# Substitutions at an antibody interface with a PqqD family chaperone

The target was a lasso peptide biosynthesis PqqD family chaperone from Clostridium.

Target sequence: MVSKLISLDSIVSQKEDVDVTELNKEKIMMDLDKGKYFMLNETGSAIWDTINEPKSVSEIIESIIKEYDIDRETCESTVLEYLEKLRHEEIVFIN

Starting antibody Fv, numbered sequentially along each chain: VH: EVQLVESGGGLVQPGGSLRLSCAASGFTNRLGAMHWVRKAPGKGLEWVARINLLLGVPRYADSVKGRFTISADTSKNTAYLQMNSLRAEDTAVYYCSRMEYYGGPRLQYWGQGTLVTVSS VL: DIQMTQSPSSLSASVGDRVTITCRASQDIGDELAWYQEKPGKAPKLLIYSADTLQSGVPSRFSGSRSGTDFTLTISSLQPEDFATYYCQQSFSVPRTFGQGTKVEIK

Modelled complex:
């Protein structure tokens, strides 16, 4: 089966046991159980912070638009693209 | 050649404090996590806390959150458990255990334990 | 918190018996389950991790399996050194939780 496409109604949640530390608005992240680590740039860090509890993609976009000077179309494409990357790394889950 | 040695246990009154140490040797790297697991008299094993040895990020069981602090000094290959506001139910043998970064999510290495008794 | 329910709480068996211990998770934890052996006065010893992977140095009479959220530890032919208490532990989420334990006693 092909993975379900992420839509504005999709609910996004963080993997619980991911260790995170922050430096200059970027994040260093580590999944101890899988032995993986990676970094989030400022954009990814902002998105990650909005999903501290399960949220719809539309709610994530509204939170980002309120804080940054970005048009909605650009925000939507950026958020969706970034969420696909996070899902691929298995540190967020999409329902 | 891997060895973990706990120390710092003893008898303390309720409300008191103790600091446990776990000295590690024989490991090839300083990655992974150090865990504390306890066994109270007549009860089973209980996970208490762990610390990410690279990032320094701690995690705690709800029963100890706010009272216990886990830390590590990677230059000395030693982890610590600072236990404050101790209660009778904290009485247990405390084990440290090492989770290796590349070994998957398993507690392979264990110390011999140190006894903490919280009693009036 | 994820609850791990072991059964039985205790059992009596003879040397040579096949022993089966089960552990049920309160939610899906994938394969993130380990089995530990504990003897009085000694630290726990890892037997099985990732549900069915035998730890190096552990005798092949020990095996693990998974069916959904049900996990099983099997000792194919019990030996004198196997009389101990056995615990499952999930590593899927924090806090990591152990089952209540299963004491295996000599009959």
């Amino acid at each position: 089966m092909v993975s379900k496409l992420i839509s504005l109604d999709s609910i996004v949640s963080q993997k619980e046991d991911v260790d995170v530390t922050e430096l200059n608005k970027e994040k260093i992240m580590m999944d101890l159980d899988k032995g993986k680590y990676f970094m989030l740039n400022e954009t990814g860090s902002a998105i990650w912070d909005t999903i501290n509890e399960p949220k719809s993609v539309s709610e994530i976009i509204e939170s980002i638009i309120k804080e940054y000077d970005i048009d909605r179309e650009t925000c939507e494409s950026t958020v969706l693209e970034y969420l696909e990357k996070l899902r691929h790394e298995e540190i967020v889950f999409i329902n | 050649e891997v060895q973990l040695v706990e120390s710092g246990g003893g008898l303390v009154q309720p409300g008191g404090s103790l600091r446990l140490s776990c000295a590690a040797s024989g490991f090839t790297n300083r990655l992974g996590a150090m865990h504390w697991v306890r066994k109270a008299p007549g009860k089973g094993l209980e996970w208490v806390a762990r610390i990410n040895l690279l990032l320094g990020v701690p995690r705690y069981a709800d029963s100890v959150k706010g009272r216990f602090t886990i830390s590590a000094d990677t230059s000395k290959n030693t982890a610590y458990l600072q236990m404050n506001s101790l209660r009778a139910e904290d009485t247990a043998v405390y084990y440290c255990s090492r989770m290796e970064y590349y070994g998957g999510p398993r507690l392979q290495y264990w110390g011999q334990g140190t006894l903490v008794t919280v009693s009036s | 918190d994820i609850q791990m329910t072991q059964s039985p709480s205790s059992l009596s068996a003879s040397v040579g018996d096949r022993v089966t211990i089960t552990c049920r998770a309160s939610q899906d934890i994938g394969d993130e389950l380990a089995w530990y052996q504990e003897k009085p006065g000694k630290a726990p010893k890892l037997l099985i991790y990732s549900a069915d992977t035998l730890q190096s140095g552990v005798p092949s009479r020990f095996s693990g399996s998974r069916s959904g959220t049900d996990f099983t530890l099997t000792i194919s032919s019990l030996q004198p050194e196997d009389f101990a208490t056995y615990y499952c532990q999930q590593s899927f989420s924090v806090p990591r939780t152990f089952g209540q334990g299963t004491k295996v006693e000599i009959k």

Nothing was measured in an assay: every structure and every effect on binding was a model's prediction.

## The CDR-H2 and CDR-H3 side chains

Step 1. The VH V57I+Y101F mutant was predicted to bind the target more avidly than its parent, the starting design. VH I57 lay against target D19, as the valine had. Losing the hydroxyl at VH 101 cost a hydrogen bond to the backbone of target G35, but the ring kept target M30 and G35 and added L32, K36 and Y37. This broader packing probably outweighed the lost bond, although neither substitution was tested alone. The mutant became the parent.

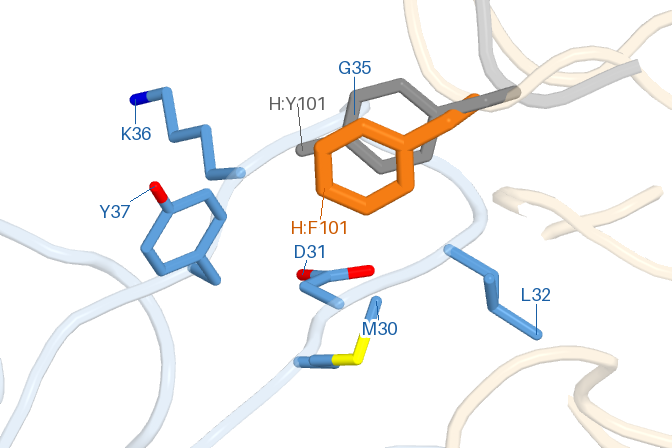
VH Y101F near target M30, L32, G35 and Y37, with the old side chain gray, the new one orange and target residues blue. Only one of the repeated predictions is pictured each time, with dashes for its possible hydrogen bonds; the discussion ignores those that don't recur across predictions.

Step 2. When VH N52L+L54Y+R59W was introduced, the modelled complex was far weaker, and the parent stayed. No reliable pose emerged. In the parent, VH N52 hydrogen-bonded to target D19, VH R59 formed salt bridges with target D17 and D19, and VH L54 rested on target M30. Leucine and tryptophan were probably poor replacements for two polar partners of these carboxylates.

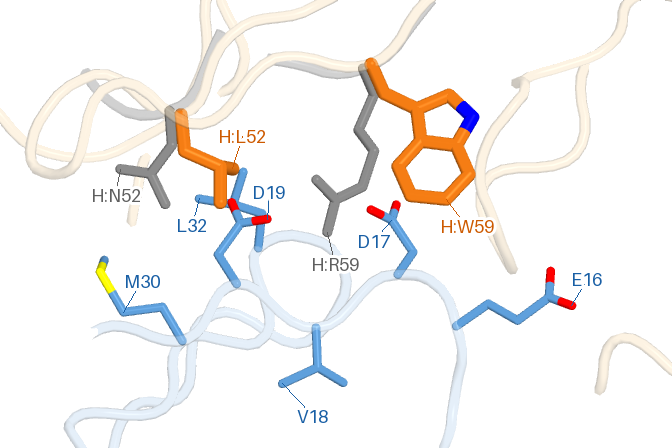
VH N52L+R59W laid onto the parent's pose, near target D17, V18 and D19.

## CDR-H3, CDR-L3 and the target loops

Step 3. On this prediction, VH Y102G with VL F92Y+R96K made binding stronger. VH Y102 had made no lasting contact, whereas VH G102 formed a backbone-to-backbone hydrogen bond with target L32, and VH G104 gained another with target D33. Glycine plausibly let the two main chains approach. VL Y92 and S93 now packed against target E16, and the salt bridge from VL 96 moved from target D33 to D17. All three substitutions were carried forward, their separate contributions unknown.

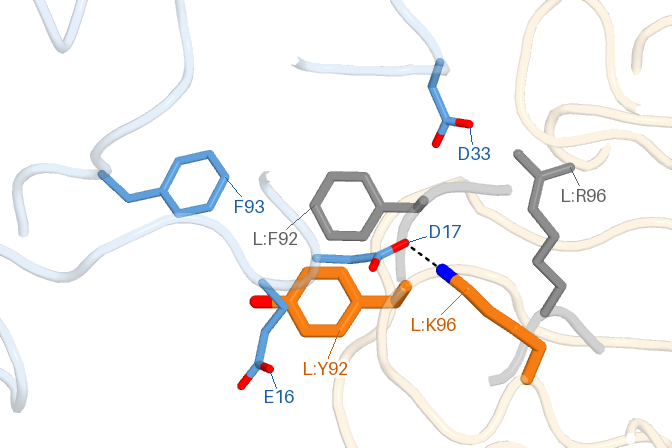
VL F92Y+R96K with target E16, D17, D33 and F93.

Step 4. Binding was computed for the VH G32D+G102Q+P105D variant, and the result was a large loss relative to the parent. The variant could not be placed with confidence. VH P105 had grazed target D33, so an aspartate there may have been repelled, while glutamine at VH 102 may have disturbed the backbone pairing.

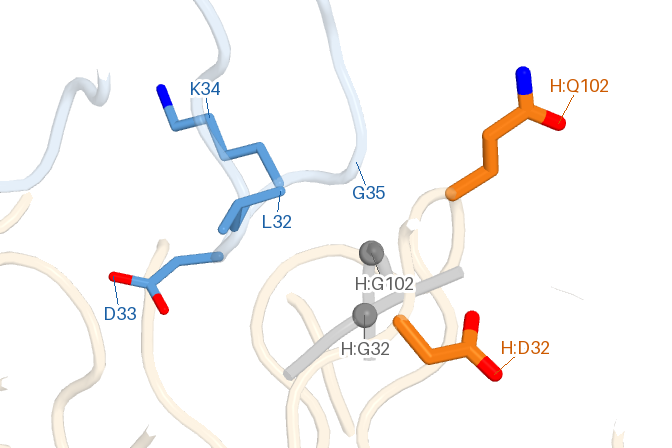
VH G32D+G102Q with target L32, D33, K34 and G35.

Step 5. With VH G32P+A33V+E100Q+G102M, the binder was expected to bind much less strongly. In CDR-H1, VH P32 reached target M30 and VH V33 reached target L32. However, VH M102 lost the backbone bond to target L32, VH L55 left target M30, and VH Q100 made no stable contact. The added hydrophobic packing apparently could not repay these losses.

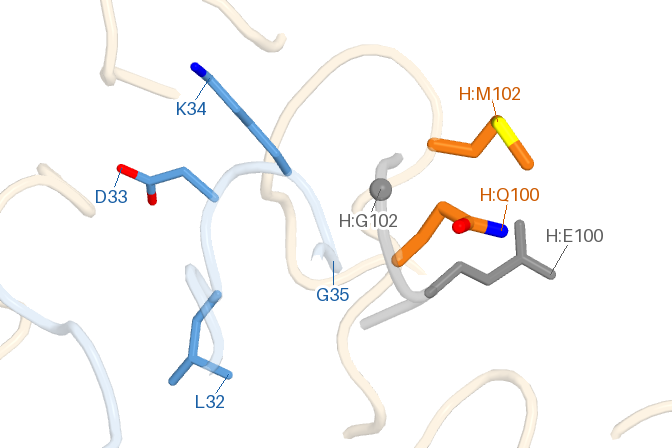
VH E100Q+G102M with target L32 through G35.

Step 6. When VH R50F+M99K+F101K was applied, predicted contact with the target weakened greatly. The salt bridges from VH R50 to target D17 and D19 disappeared, as did the nonpolar cover that VH M99 and F101 had given target L32. The antibody took a different pose, against target K66, E67 and D71. Removing charged and hydrophobic anchors together probably left too little to hold the original site.

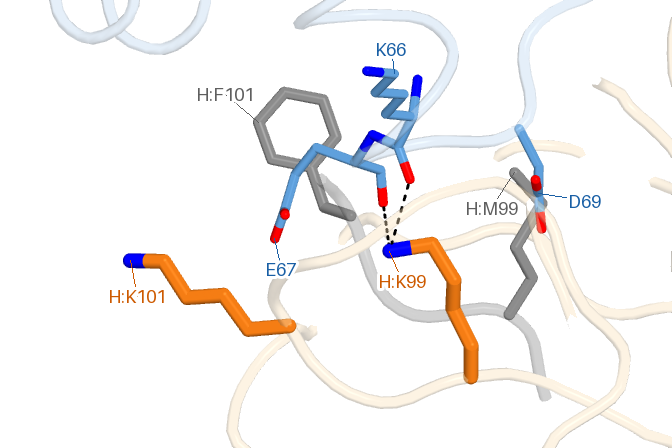
VH M99K+F101K near target K66, E67 and D69, with the parent laid onto the variant's pose.

## Around target L32 and D33

Step 7. The mutant combining VH G102N with VL E32D+Y92R was predicted to bind less avidly than the parent, still the step 3 design. Both backbone bonds from CDR-H3 to target L32 and D33 were lost, again suggesting a need for glycine at VH 102. VL R92 gave up the packing on target E16. The shorter VL D32 no longer sat close to the like charge of target D33, but any relief was evidently insufficient.

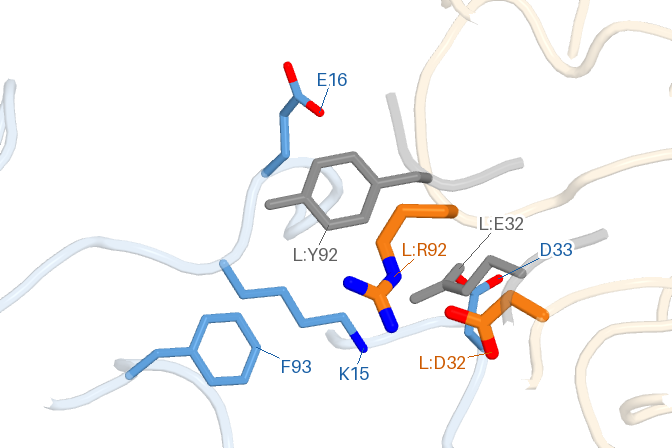
VL E32D+Y92R with target K15, E16, D33 and F93.

Step 8. When VH A33L+M99Q+P105G and VL E32K were introduced, the modelled complex was tighter. The charge reversal in CDR-L1 turned a likely repulsion from target D33 into a salt bridge. VH L33 packed against target L32, which the alanine had scarcely reached, while VH Q99 surrendered most of the methionine's contact. VH G105, like the proline, only brushed target D33. The salt bridge offered an attractive explanation, but no variant isolated it. All four substitutions entered the parent.

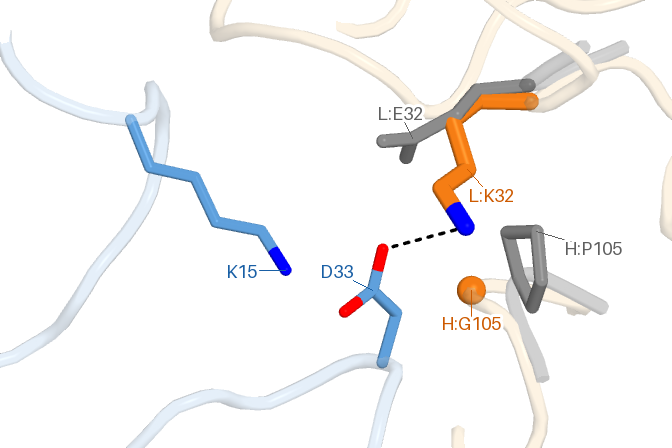
VL E32K and VH P105G with target K15 and D33.

## The surface around target M30 and Y37

Step 9. On this prediction, VH L31D+L54Q left binding about the same, and the parent was retained. VH Q54 kept the contact with target M30 and added packing and a hydrogen bond to target Y37, while VH D31 just skimmed both. An exposed hydrogen bond often gains little because it replaces bonds to water, which may have applied here.

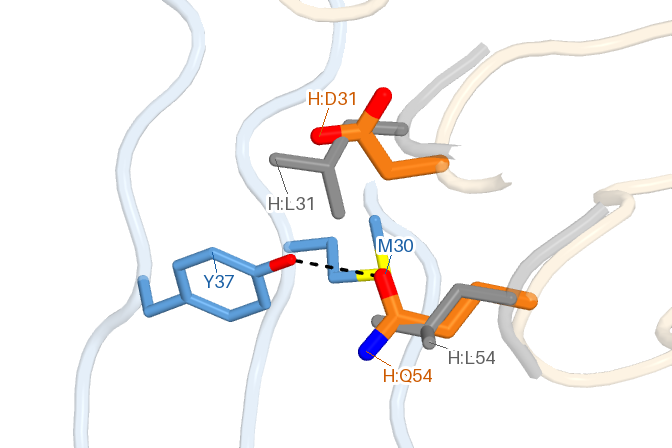
VH L31D+L54Q with target M30 and Y37.

Step 10. For VH R59N+F101K+G104K with VL S93Y, the computed result was a large loss of binding relative to the parent. There was no dependable pose to inspect, but every replaced residue had held a contact. VH R59 had paired with target D19, VH F101 had covered the patch around target M30, VH G104 had bonded to the backbone of target D33, and VL S93 had touched target E16. The loss could not be assigned to any one of them.

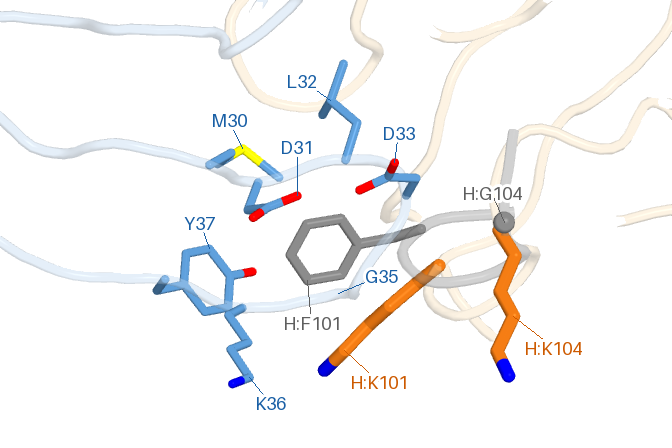
VH F101K+G104K laid onto the parent's pose, near target M30, L32, D33 and Y37.

Step 11. Carrying VH N29F+L54Q, the binder was expected to bind about as strongly as the parent, and the pair was not adopted. Neither side chain at VH 29 engaged the target. This time VH Q54 left target M30 and only grazed Y37. Together with step 9, this suggested that leucine at VH 54 was not essential.

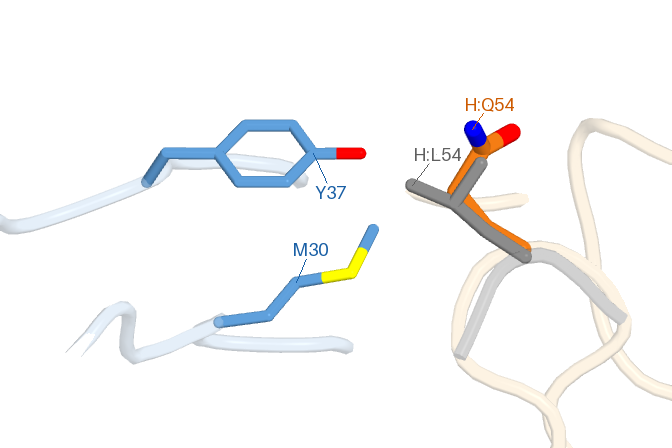
VH L54Q with target M30 and Y37.

Step 12. When VH F101T+G105H and VL Y92Q were applied, predicted binding weakened sharply. The small VH T101 reached only target M30, losing L32, G35, K36 and Y37, and VL Q92 barely met target E16. New hydrogen bonds from VH H105 to target D33 and from VL S93 to target E16 seemed a poor exchange for two aromatic surfaces.

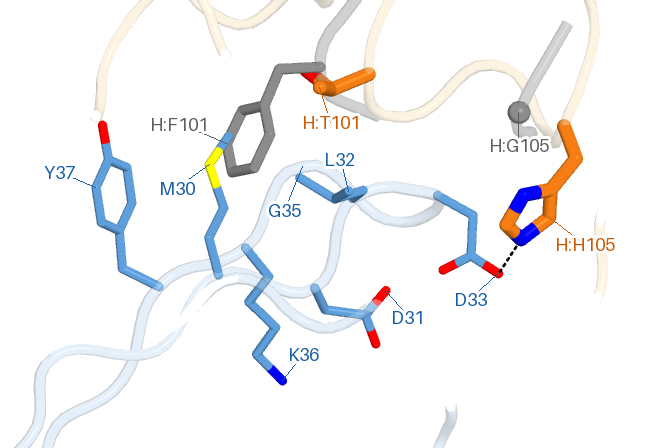
VH F101T+G105H with target M30, L32, D33 and Y37.

## The CDR-H3 glycines and the target's acidic residues

Step 13. The mutant combining VH G102Q with VL Y92K was predicted to bind far less avidly than the parent. VH Q102 hydrogen-bonded to the backbone of target G35, but both main-chain bonds to target L32 and D33 disappeared. VL K92 lay only at the fringe of target E16 and D17 and formed no salt bridge. A positive charge near acids apparently did not replace the tyrosine's packing.

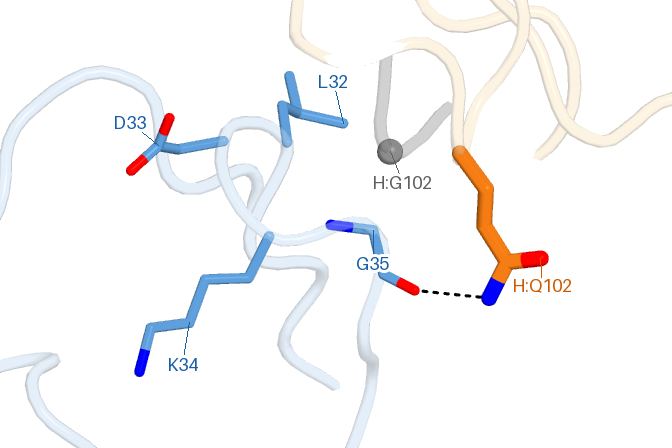
VH G102Q with target L32, D33, K34 and G35.

Step 14. When VH I57L+G105E and VL Y92K were introduced, the modelled complex was much weaker. VH L57 kept target D19 and added V20, a seemingly mild change. The likelier costs were VH E105, which set a carboxylate beside target D33, and VL K92, which again lacked the packing on target E16.

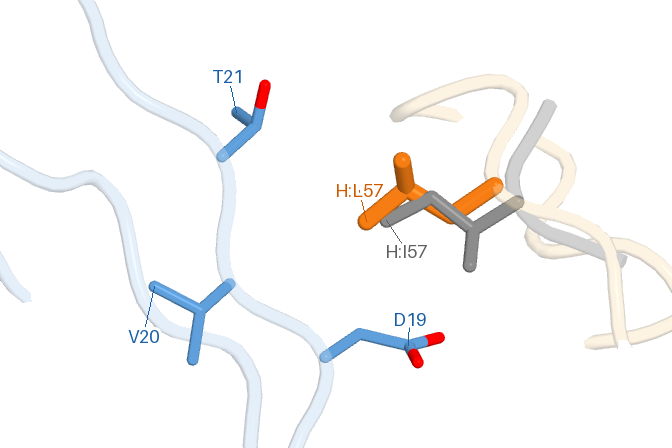
VH I57L with target D19, V20 and T21.

Step 15. On this prediction, VH I57N+R59S+F101Y+G105R made binding far weaker. VH R105 formed a salt bridge with target D33, but VL K32 lost its own, and the arginine also approached the positive target K15. VH S59 dropped the bridge to target D19, and VH Y101 retained only target M30 and L32. New hydrogen bonds, including one from VH N57 to the backbone of target V20, evidently did not compensate.

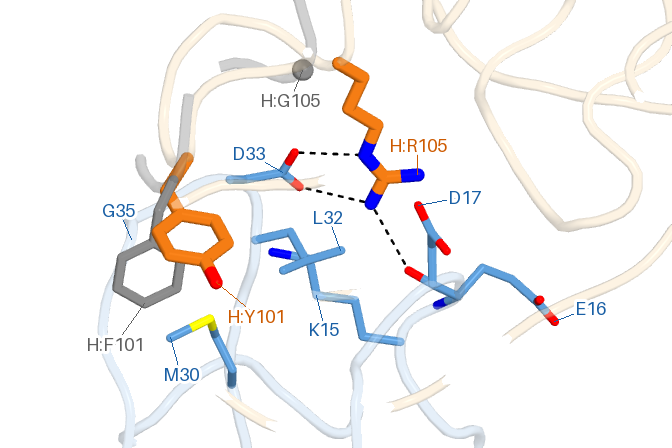
VH F101Y+G105R with target K15, E16, M30, L32 and D33.

Step 16. Binding was computed for VH G105H with VL V94R, and the result was a large loss relative to the parent. Both new residues engaged target D17, VH H105 by a hydrogen bond and VL R94 by a salt bridge. Meanwhile, VH R59 lost its bridge to target D19, and VL Y92 came away from target E16. The larger side chains may have made their contacts by displacing more useful ones.

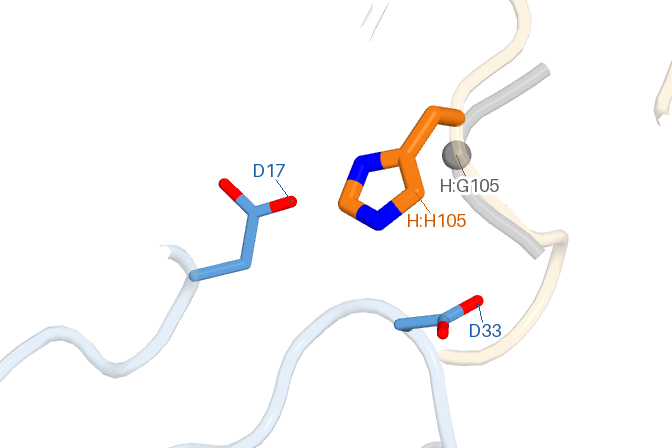
VH G105H with target D17 and D33.

## The whole interface

The best design was the one from step 8, carrying VH A33L+V57I+M99Q+Y101F+Y102G+P105G and VL E32K+F92Y+R96K. It was predicted to bind far better than the start, with moderate confidence in the modelled interface.

Final sequence: VH: EVQLVESGGGLVQPGGSLRLSCAASGFTNRLGLMHWVRKAPGKGLEWVARINLLLGIPRYADSVKGRFTISADTSKNTAYLQMNSLRAEDTAVYYCSRQEFGGGGRLQYWGQGTLVTVSS VL: DIQMTQSPSSLSASVGDRVTITCRASQDIGDKLAWYQEKPGKAPKLLIYSADTLQSGVPSRFSGSRSGTDFTLTISSLQPEDFATYYCQQSYSVPKTFGQGTKVEIK

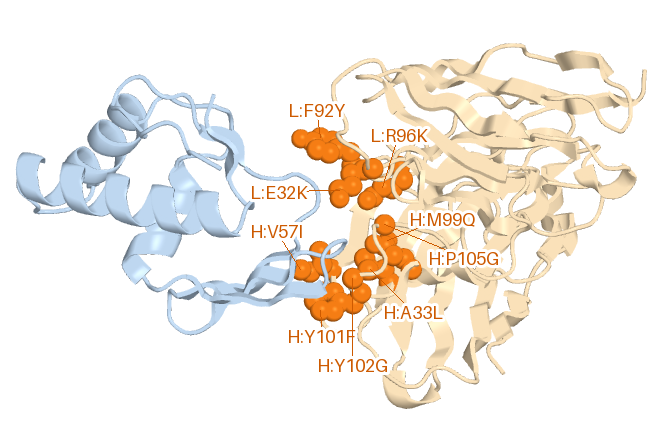
The final complex, with the target pale blue, the binder pale orange and side chains that differ from the start as orange spheres.

Because substitutions came in groups, the preferences at single positions remained inferences. The predictions favored positive partners for the target's aspartates: VH R50 for D17 and D19, VH R59 for D19, VL K96 for D17 and VL K32 for D33. VH N52 added a hydrogen bond to target D19. They favored phenylalanine at VH 101 across target M30, L32 and G35 through Y37, aliphatic support from VH L33, L55 and I57, and tyrosine at VL 92 against target E16. Glycines at VH 102 and 104 suited backbone pairing with target L32 and D33, while VH 54 tolerated glutamine.

The predictions went against variants that put a side chain on VH 102, placed charged or bulky polar residues at VH 105, removed the ring at VH 101 or VL 92, or replaced the CDR-H2 arginines, even when new contacts appeared in return.